# Nanobody substitutions against an ester cyclase

The target is an ester cyclase, or possibly one domain of it: MEEARNITVRSCEVFNDHDERPPNVAEFTFEAPGGVRLEGREPAASYDKARLKGFPNARRTVQNEVVSGPWVVQECTVEGRHSDPLDGPAGIISATGREVVVKCVHIGRYENGFATDVKLYYDQIDLLTQLGLMSEPA

The starting nanobody, numbered sequentially along its chain: QVQLQESGGGLVQAGGSLRLSCAVSGIAVGAFSIYWYRQAPGKQRELVAIILPNGRQFYADSAKGRFTISRDNTKNTVYLQMDNLKPEDTAVYYCNAQDLADNYWGQGTQVTVSS

Predicted structure:
Amino acid sequence: MEEARNITVRSCEVFNDHDERPPNVAEFTFEAPGGVRLEGREPAASYDKARLKGFPNARRTVQNEVVSGPWVVQECTVEGRHSDPLDGPAGIISATGREVVVKCVHIGRYENGFATDVKLYYDQIDLLTQLGLMSEPA
Amino acid sequence: QVQLQESGGGLVQAGGSLRLSCAVSGIAVGAFSIYWYRQAPGKQRELVAIILPNGRQFYADSAKGRFTISRDNTKNTVYLQMDNLKPEDTAVYYCNAQDLADNYWGQGTQVTVSS
Repeated sequence: MEEARNITVRSCEVFNDHDERPPNVAEFTFEAPGGVRLEGREPAASYDKARLKGFPNARRTVQNEVVSGPWVVQECTVEGRHSDPLDGPAGIISATGREVVVKCVHIGRYENGFATDVKLYYDQIDLLTQLGLMSEPA
Repeated sequence: QVQLQESGGGLVQAGGSLRLSCAVSGIAVGAFSIYWYRQAPGKQRELVAIILPNGRQFYADSAKGRFTISRDNTKNTVYLQMDNLKPEDTAVYYCNAQDLADNYWGQGTQVTVSS
């Protein structure tokens, strides 16, 4: 439990430093909204790089954490400004200049001090609305 | 096997109307968020409209007031009613069904708006 928390803090620091290098774990699975399923650290790092590309100042902050055995669940916020083109699942989104605050849940399974499974959950429509790309009828 | 099939595209004069259909099989359309995207030649794919499982609707600024997304759960079909069409609406229109785990695309239907 303490080891999993320490690694989760380190992972948040890697995200916030925009580090693109994959960790030293041979097997890793990653899932995210939009049917994203990736195996291996390199594809998962490429996903983060594509997301961070549109938000070069993005920062993730852990708001709450639940630990159960090898599992760590974190409620997070990711803040950033959409200042560069964003590689999205349906194509590139031109910079909007908008500031966003995205709430997300990060679920990680850890073995021997390293994440082996990560699932990311967030509201994609909330993000699009904050970017000014979509709105409800008045 | 999940399949999304768009139809209703075609050639229309500016100011005219078209109704696109997205017929869905293999999933219940009401359990997914359904998106309409469009892509003009040489341009980036862009979102046009969304309908949520709970029926809430979202539109891009370019579509608001002119386009209406709707869903018929008994026919398992989503529609995009496009009114007052402009040449800049010319594109291939795609329907897309997403939930947390899955992301399904149709093949697209061509809409061409002449001046």

All structures and effects described here are computed predictions, not measurements.

## Mutant 1

Q: In the binder, CDR2 residue F58 rests against target I125, M134, S135 and E136, and CDR3 residue L100 against target Y121. What do F58L and L100F do together?

A: Predicted affinity is higher, and this mutant becomes the current lead. L58 gives up target I125. F100 keeps Y121, adds E31, A32 and P33, and forms a backbone hydrogen bond with G35. The ring's wider coverage probably explains the gain, though neither substitution is tested alone.

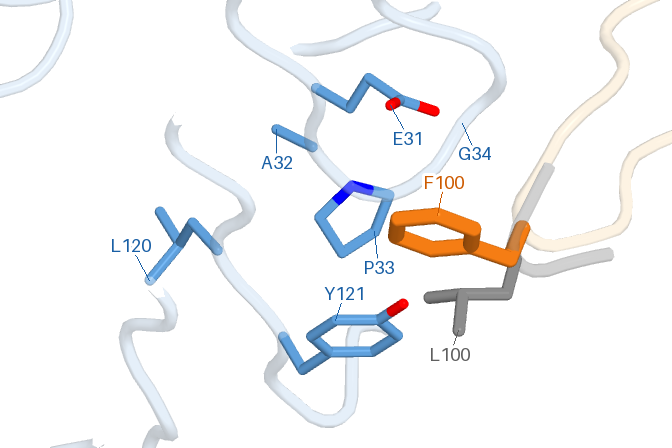
L100F beside target E31, A32, P33 and Y121, with the old side chain gray, the new one orange and target residues blue. In every panel, a dashed line is a polar contact in that particular model; a bond that most other predictions lack is treated as absent in the text.

## Mutant 2

Q: Binder N103, in CDR3, touches target G34 and hydrogen-bonds to its backbone. What follows from N103D?

A: Predicted affinity is far lower, so the lead stands. D103 still touches G34 but loses the hydrogen bond, and binder L47 and W105 lose target L128 and A90. Aspartate lacks the amide's donor group, and its charge may be unwelcome beside this loop.

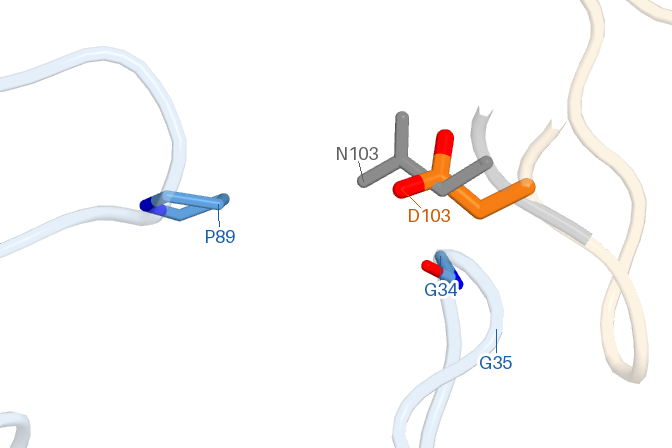
N103D near target G34, G35 and P89.

## Mutant 3

Q: In CDR2, Q57 grazes target S135 to P137, while L58 lies against M134 to E136. How does Q57W with L58Q fare?

A: It is rejected, with much lower predicted affinity. No reliable binding arrangement emerges, so new contacts cannot be read. A polar glutamine may suit target M134 poorly, or the tryptophan may be too bulky.

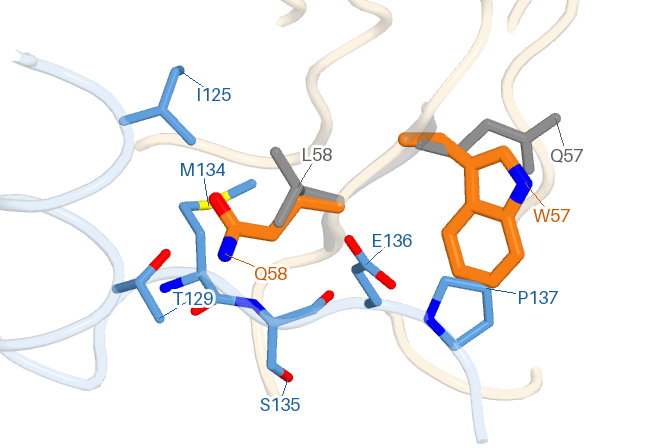
Q57W and L58Q overlaid on the lead's pose, near target I125 and M134 to P137.

## Mutant 4

Q: Binder I50, in CDR2, sits against the hydrophobic target residues I125 and M134. What happens with I50Y?

A: Predicted affinity drops sharply, and I50 stays. The mutant's placement on the target is uncertain. A plausible reading is that this space fits a compact, branched side chain and cannot take a long ring tipped with a hydroxyl.

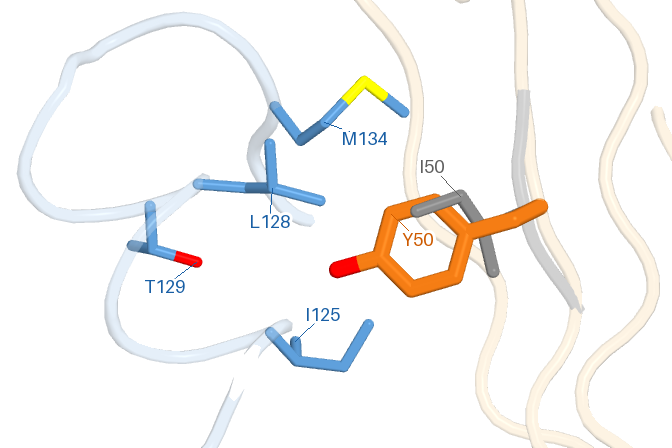
I50Y overlaid on the lead's pose, near target I125, L128 and M134.

## Mutant 5

Q: CDR2 residue Y59 touches target P137 and bonds backbone to backbone with S135. Binder F100 covers target E31 to P33 and Y121. What do Y59I and F100V bring?

A: They bring far lower predicted affinity and are discarded. I59 preserves the tyrosine's contacts, whereas V100 retains only the backbone bond to target G35. Valine's short reach is the likelier cause.

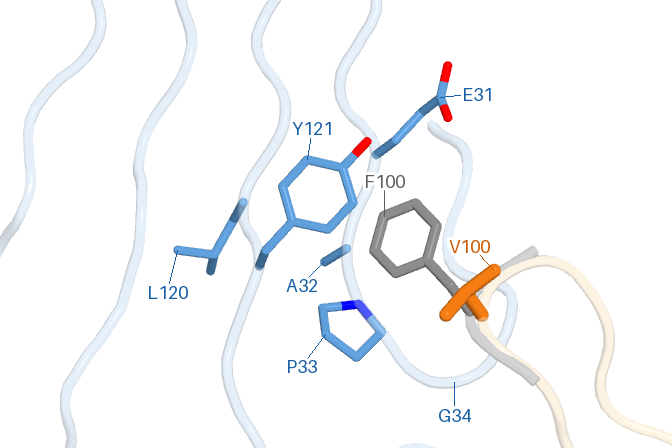
F100V beside target E31, A32, P33 and Y121.

## Mutant 6

Q: CDR3 residue D99 only brushes target G34 and G35. What is the effect of reversing its charge with D99R?

A: Predicted affinity rises, making this the current lead. R99 has no consistent target partner, so direct contacts do not explain the gain. Elsewhere, binder Y35 gains a hydrogen bond to target Q124, Q98 meets G34 and F100 reaches K119, while N103 leaves G34 and Q44 loses its bond to S94. The substitution may act indirectly, by resettling CDR3.

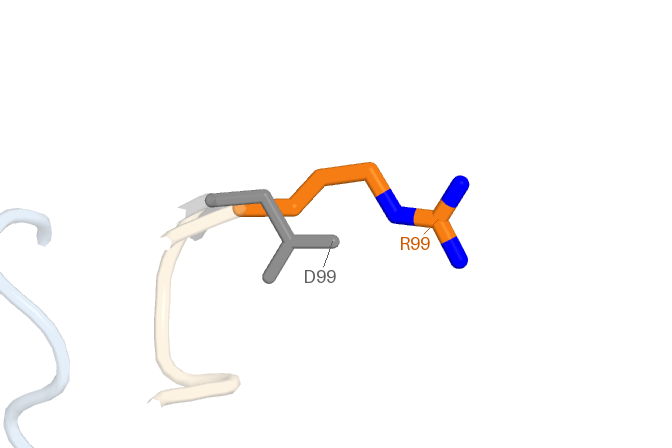
D99R, with no target residue close enough to be drawn.

## Mutant 7

Q: Binder L52, in CDR2, contacts target I125, and A101, in CDR3, contacts target E31 and R37. How do L52N and A101V compare with the current lead?

A: Predicted affinity is lower, and neither is kept. N52 hardly reaches I125, and V101 retains only E31. The salt bridge from binder D102 to target R37 and the bond from binder Y35 to target Q124 also disappear. Lost hydrophobic contact and a displaced CDR3 could both contribute.

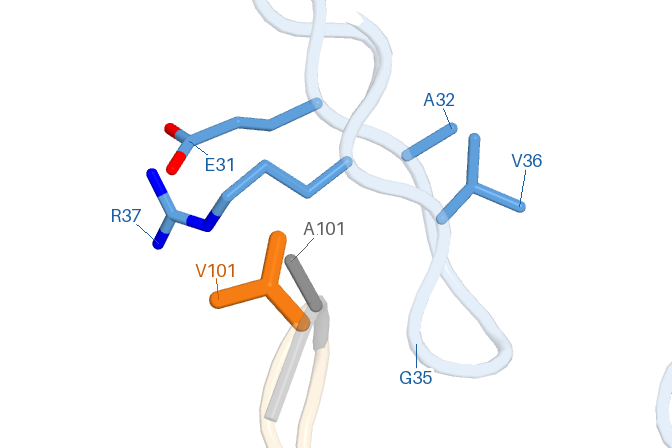
A101V near target E31, A32, G35 and R37.

## Mutant 8

Q: Binder I50 touches target I125 and M134, and binder A101 touches target E31 and R37. What comes of I50T with A101F?

A: The pair lowers predicted affinity, leaving the lead in place. T50 keeps only M134. F101 spreads over target E31, A32, K119 and Y121 but leaves R37, and binder F100 loses E31. The neighboring rings may compete for one surface, while threonine offers less hydrophobic bulk than isoleucine.

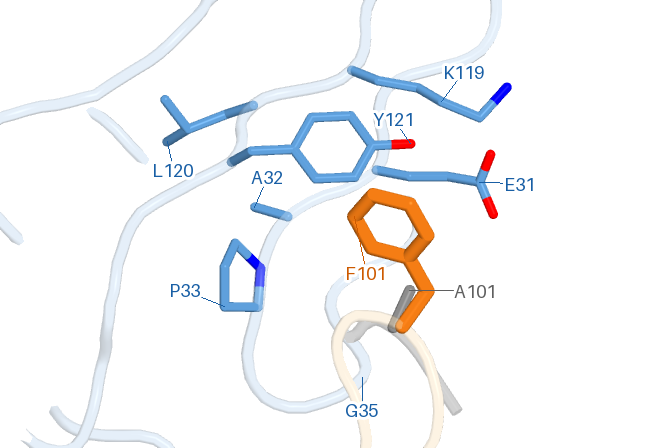
A101F near target E31, A32, K119 and Y121.

## Mutant 9

Q: Binder Y59 meets target S135 and P137, while F100 spans target E31 to P33 and K119 to Y121. What results from Y59V and F100G?

A: Predicted affinity is much lower, the complex is not dependably modelled, and the lead holds. Glycine removes the whole ring and makes CDR3 more flexible, which probably matters most, although Y59V may contribute.

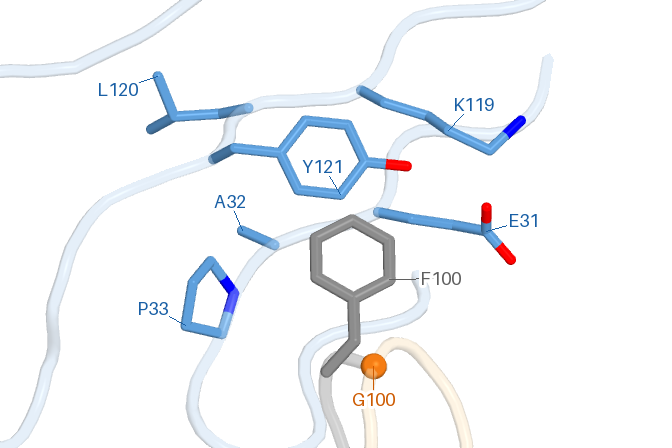
F100G overlaid on the lead's pose, near target E31 to P33 and K119 to Y121.

## Mutant 10

Q: In the current lead, binder I50 and L58 both touch target I125 and M134, and L58 extends to S135 and E136. What do I50L and L58T do?

A: A large fall in predicted affinity rules them out. The binder's position is unresolved. Leucine moves the branch point at 50, and threonine shortens 58 and makes it more polar, so either could disturb their shared hydrophobic patch.

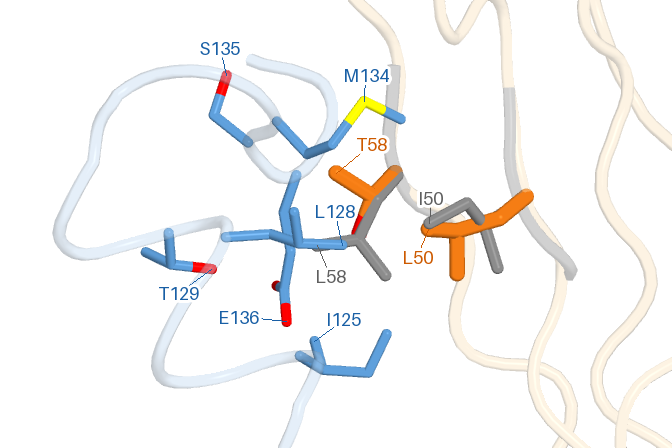
I50L and L58T overlaid on the lead's pose, near target I125, L128 and M134 to E136.

## Mutant 11

Q: Binder I50 lies against target I125 and M134. CDR3 residue Q98 touches target G34 and hydrogen-bonds to Q124. How does I50M with Q98R perform?

A: Far lower predicted affinity leaves the lead unchanged, and there is no trustworthy arrangement to inspect. Methionine lacks isoleucine's compact branching, and arginine may be too long to preserve the Q124 bond. Their effects cannot be separated.

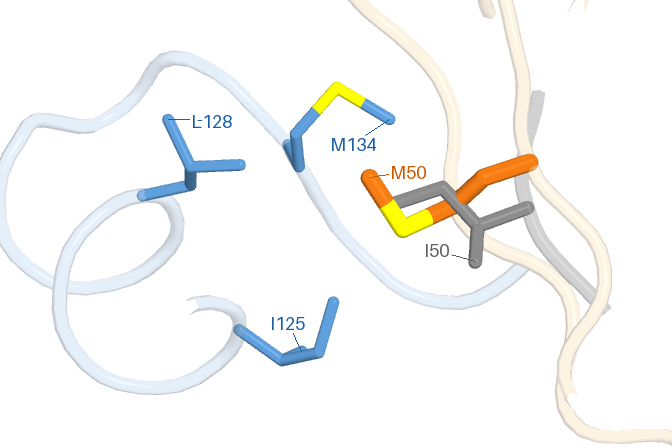
I50M near target I125, L128 and M134.

## Mutant 12

Q: Binder F100 covers target E31 to P33 and K119 to Y121, with a backbone bond to G35. Its neighbor A101 touches target E31 and R37. What about F100L with A101P?

A: Predicted affinity falls steeply, and both are dropped. L100 keeps only E31, A32 and Y121 and loses the backbone bond. P101 skims E31 and G35, and binder D102 loses its salt bridge. Proline may distort the loop, compounding leucine's smaller coverage.

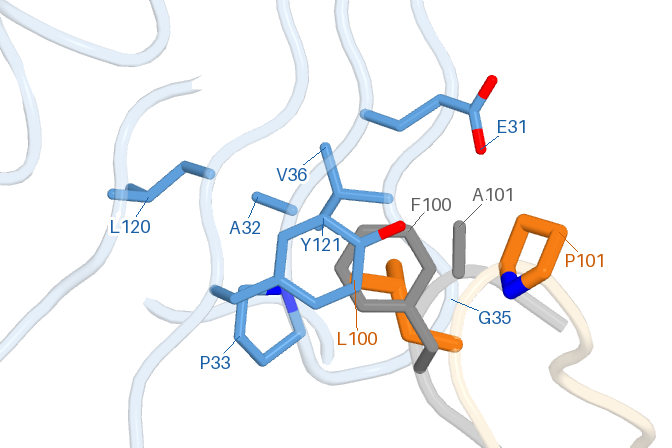
F100L and A101P near target E31 to P33, G35 and Y121.

## Mutant 13

Q: CDR1 residue Y35 hydrogen-bonds to target Q124, and binder A101 rests on target E31 and R37. What do Y35S and A101L change?

A: Predicted affinity is far lower, so the lead is retained. S35 has no lasting target contact, presumably being too short. L101 reaches target E31 to P33, K119 and Y121, but binder F100 loses E31. As with A101F, added bulk seems to intrude on F100's surface.

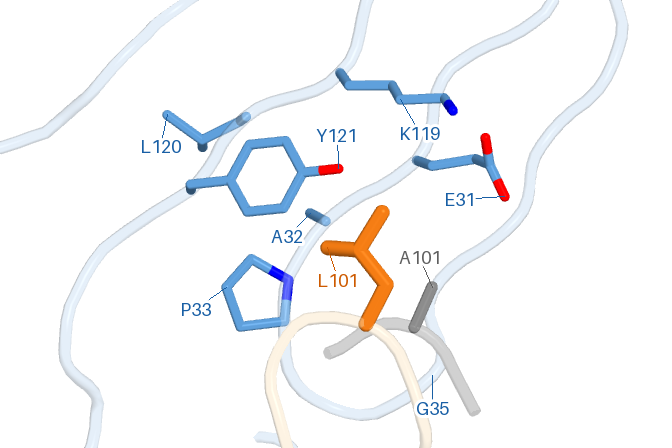
A101L near target E31 to P33, K119 and Y121.

## Mutant 14

Q: Binder L58 touches target I125 and M134 to E136, and CDR3 residue D102 forms a salt bridge with target R37. What happens with L58F and D102S?

A: This mutant has lower predicted affinity and is set aside. F58 meets the same residues as leucine. S102 merely grazes target G35, binder F100 loses its backbone bond to G35, and A101 leaves R37. The missing charge pair is the likelier cause.

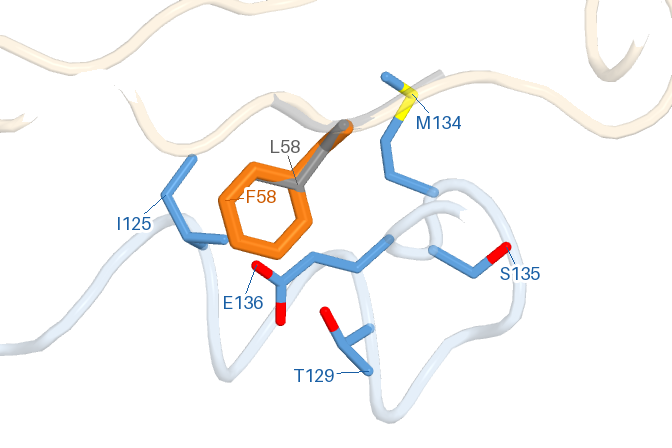
L58F near target I125, T129 and M134 to E136.

## Mutant 15

Q: Binder F100 spans target E31 to P33 and K119 to Y121, and D102 pairs with target R37. How do F100M and D102N fare?

A: Predicted affinity goes down, and the lead stays. M100 bonds to the backbone of target G34 and G35, but its packing shrinks to P33 and Y121. Neutral N102 cannot form the salt bridge. Both losses plausibly count.

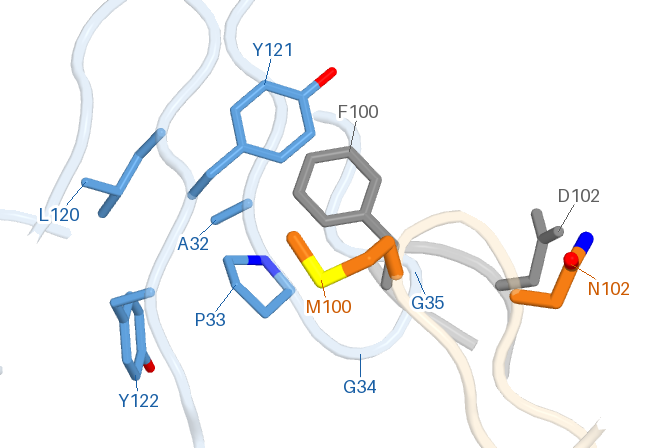
F100M and D102N near target A32 to G35 and Y121.

## Mutant 16

Q: Binder Y35 bonds to target Q124, while binder L58 lies against target I125 and M134 to E136. What follows from Y35H with L58S?

A: The pair is discarded, with much lower predicted affinity and no credible docking arrangement. Histidine may fall short of Q124, and serine offers little to the hydrophobic I125 and M134.

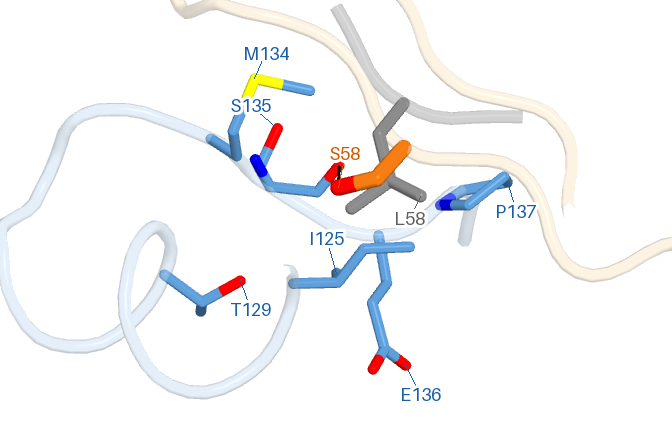
L58S near target I125 and M134 to P137.

## Mutant 17

Q: Binder L58 contacts target I125 and M134 to E136, and binder N103 now touches target G35. What do L58F and N103A do?

A: Predicted affinity is higher, and this becomes the current lead. F58 keeps leucine's partners, while A103 only brushes target G34 and G35. Binder F100 adds a backbone bond to G34, and Q44 regains its bond to target S94. A small, neutral residue at 103 may let CDR3 settle, or the ring may fill its site better; neither is isolated.

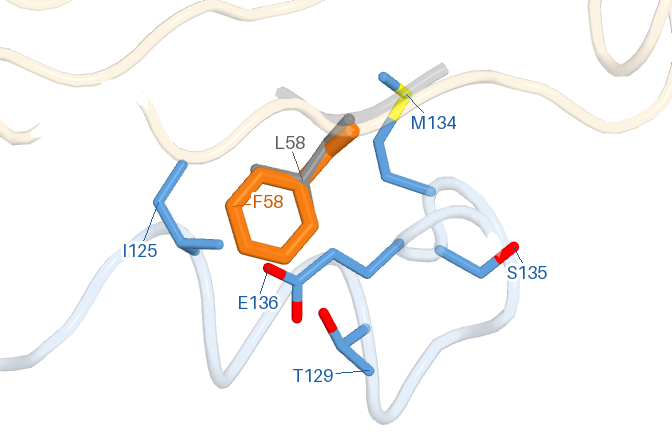
L58F beside target I125, T129 and M134 to E136.

## Mutant 18

Q: Binder F58 rests on target I125 and M134 to E136, and D102 pairs with target R37. What is the result of F58Y with D102Y?

A: Predicted affinity is far lower, and the lead stands. The binder shifts on the target: Y58 keeps only M134, Y102 finds no stable partner, and binder Y35 loses target Q124. The added hydroxyl at 58, the lost salt bridge, or both may be responsible.

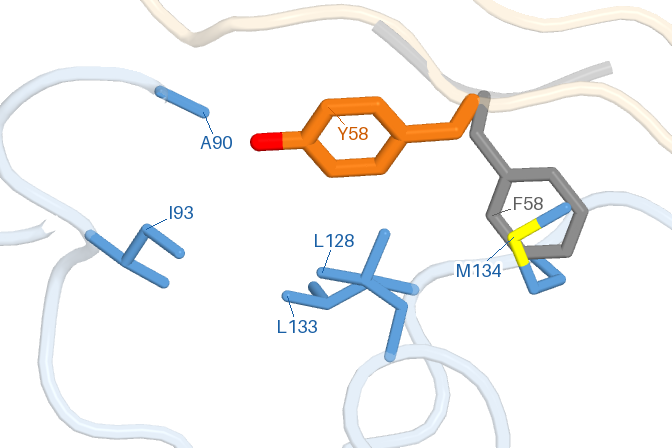
F58Y near target L128, L133 and M134, with the earlier binder overlaid on the new pose.

## The resulting design

Mutant 17 is the best overall, with far higher predicted affinity than the start and a confidently modelled interface. It carries D99R, L100F and N103A, with position 58 back at its original phenylalanine.

Its sequence is: QVQLQESGGGLVQAGGSLRLSCAVSGIAVGAFSIYWYRQAPGKQRELVAIILPNGRQFYADSAKGRFTISRDNTKNTVYLQMDNLKPEDTAVYYCNAQRFADAYWGQGTQVTVSS

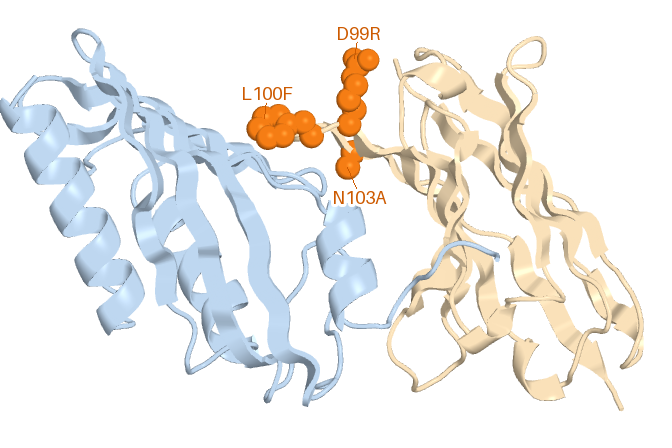
The final complex, with the target pale blue, the binder pale orange and side chains that differ from the start as orange spheres.

## What this target wants

In CDR3, the predictions favor phenylalanine at 100, covering target E31 to P33, K119 and Y121 while its backbone bonds to G34 and G35. They also favor a small alanine at 101 and an aspartate at 102 to pair with target R37. Arginine is preferred to aspartate at 99, apparently indirectly. At 103, alanine is accommodated and aspartate is best avoided.

Around target I125 and M134, they favor hydrophobic binder side chains: isoleucine at 50, leucine at 52, and phenylalanine or leucine at 58. Binder Y35 and Q98 supply hydrogen bonds to target Q124, and Y59 meets S135 and P137.

Other binder contacts are never varied, so their preferences are untested: R56 with target E136, K64 with S135 and E136, L47 with L128 and M134, Q44 with I92 and S94, and Y37 and W105 with A90.

The predictions disfavor reshaping 50, placing polar groups at 58, shrinking 35 or 100, putting bulk or proline at 101, and removing the charge at 102. Most of these warnings come from paired substitutions, so they are less certain than those against I50Y and N103D, each tested alone.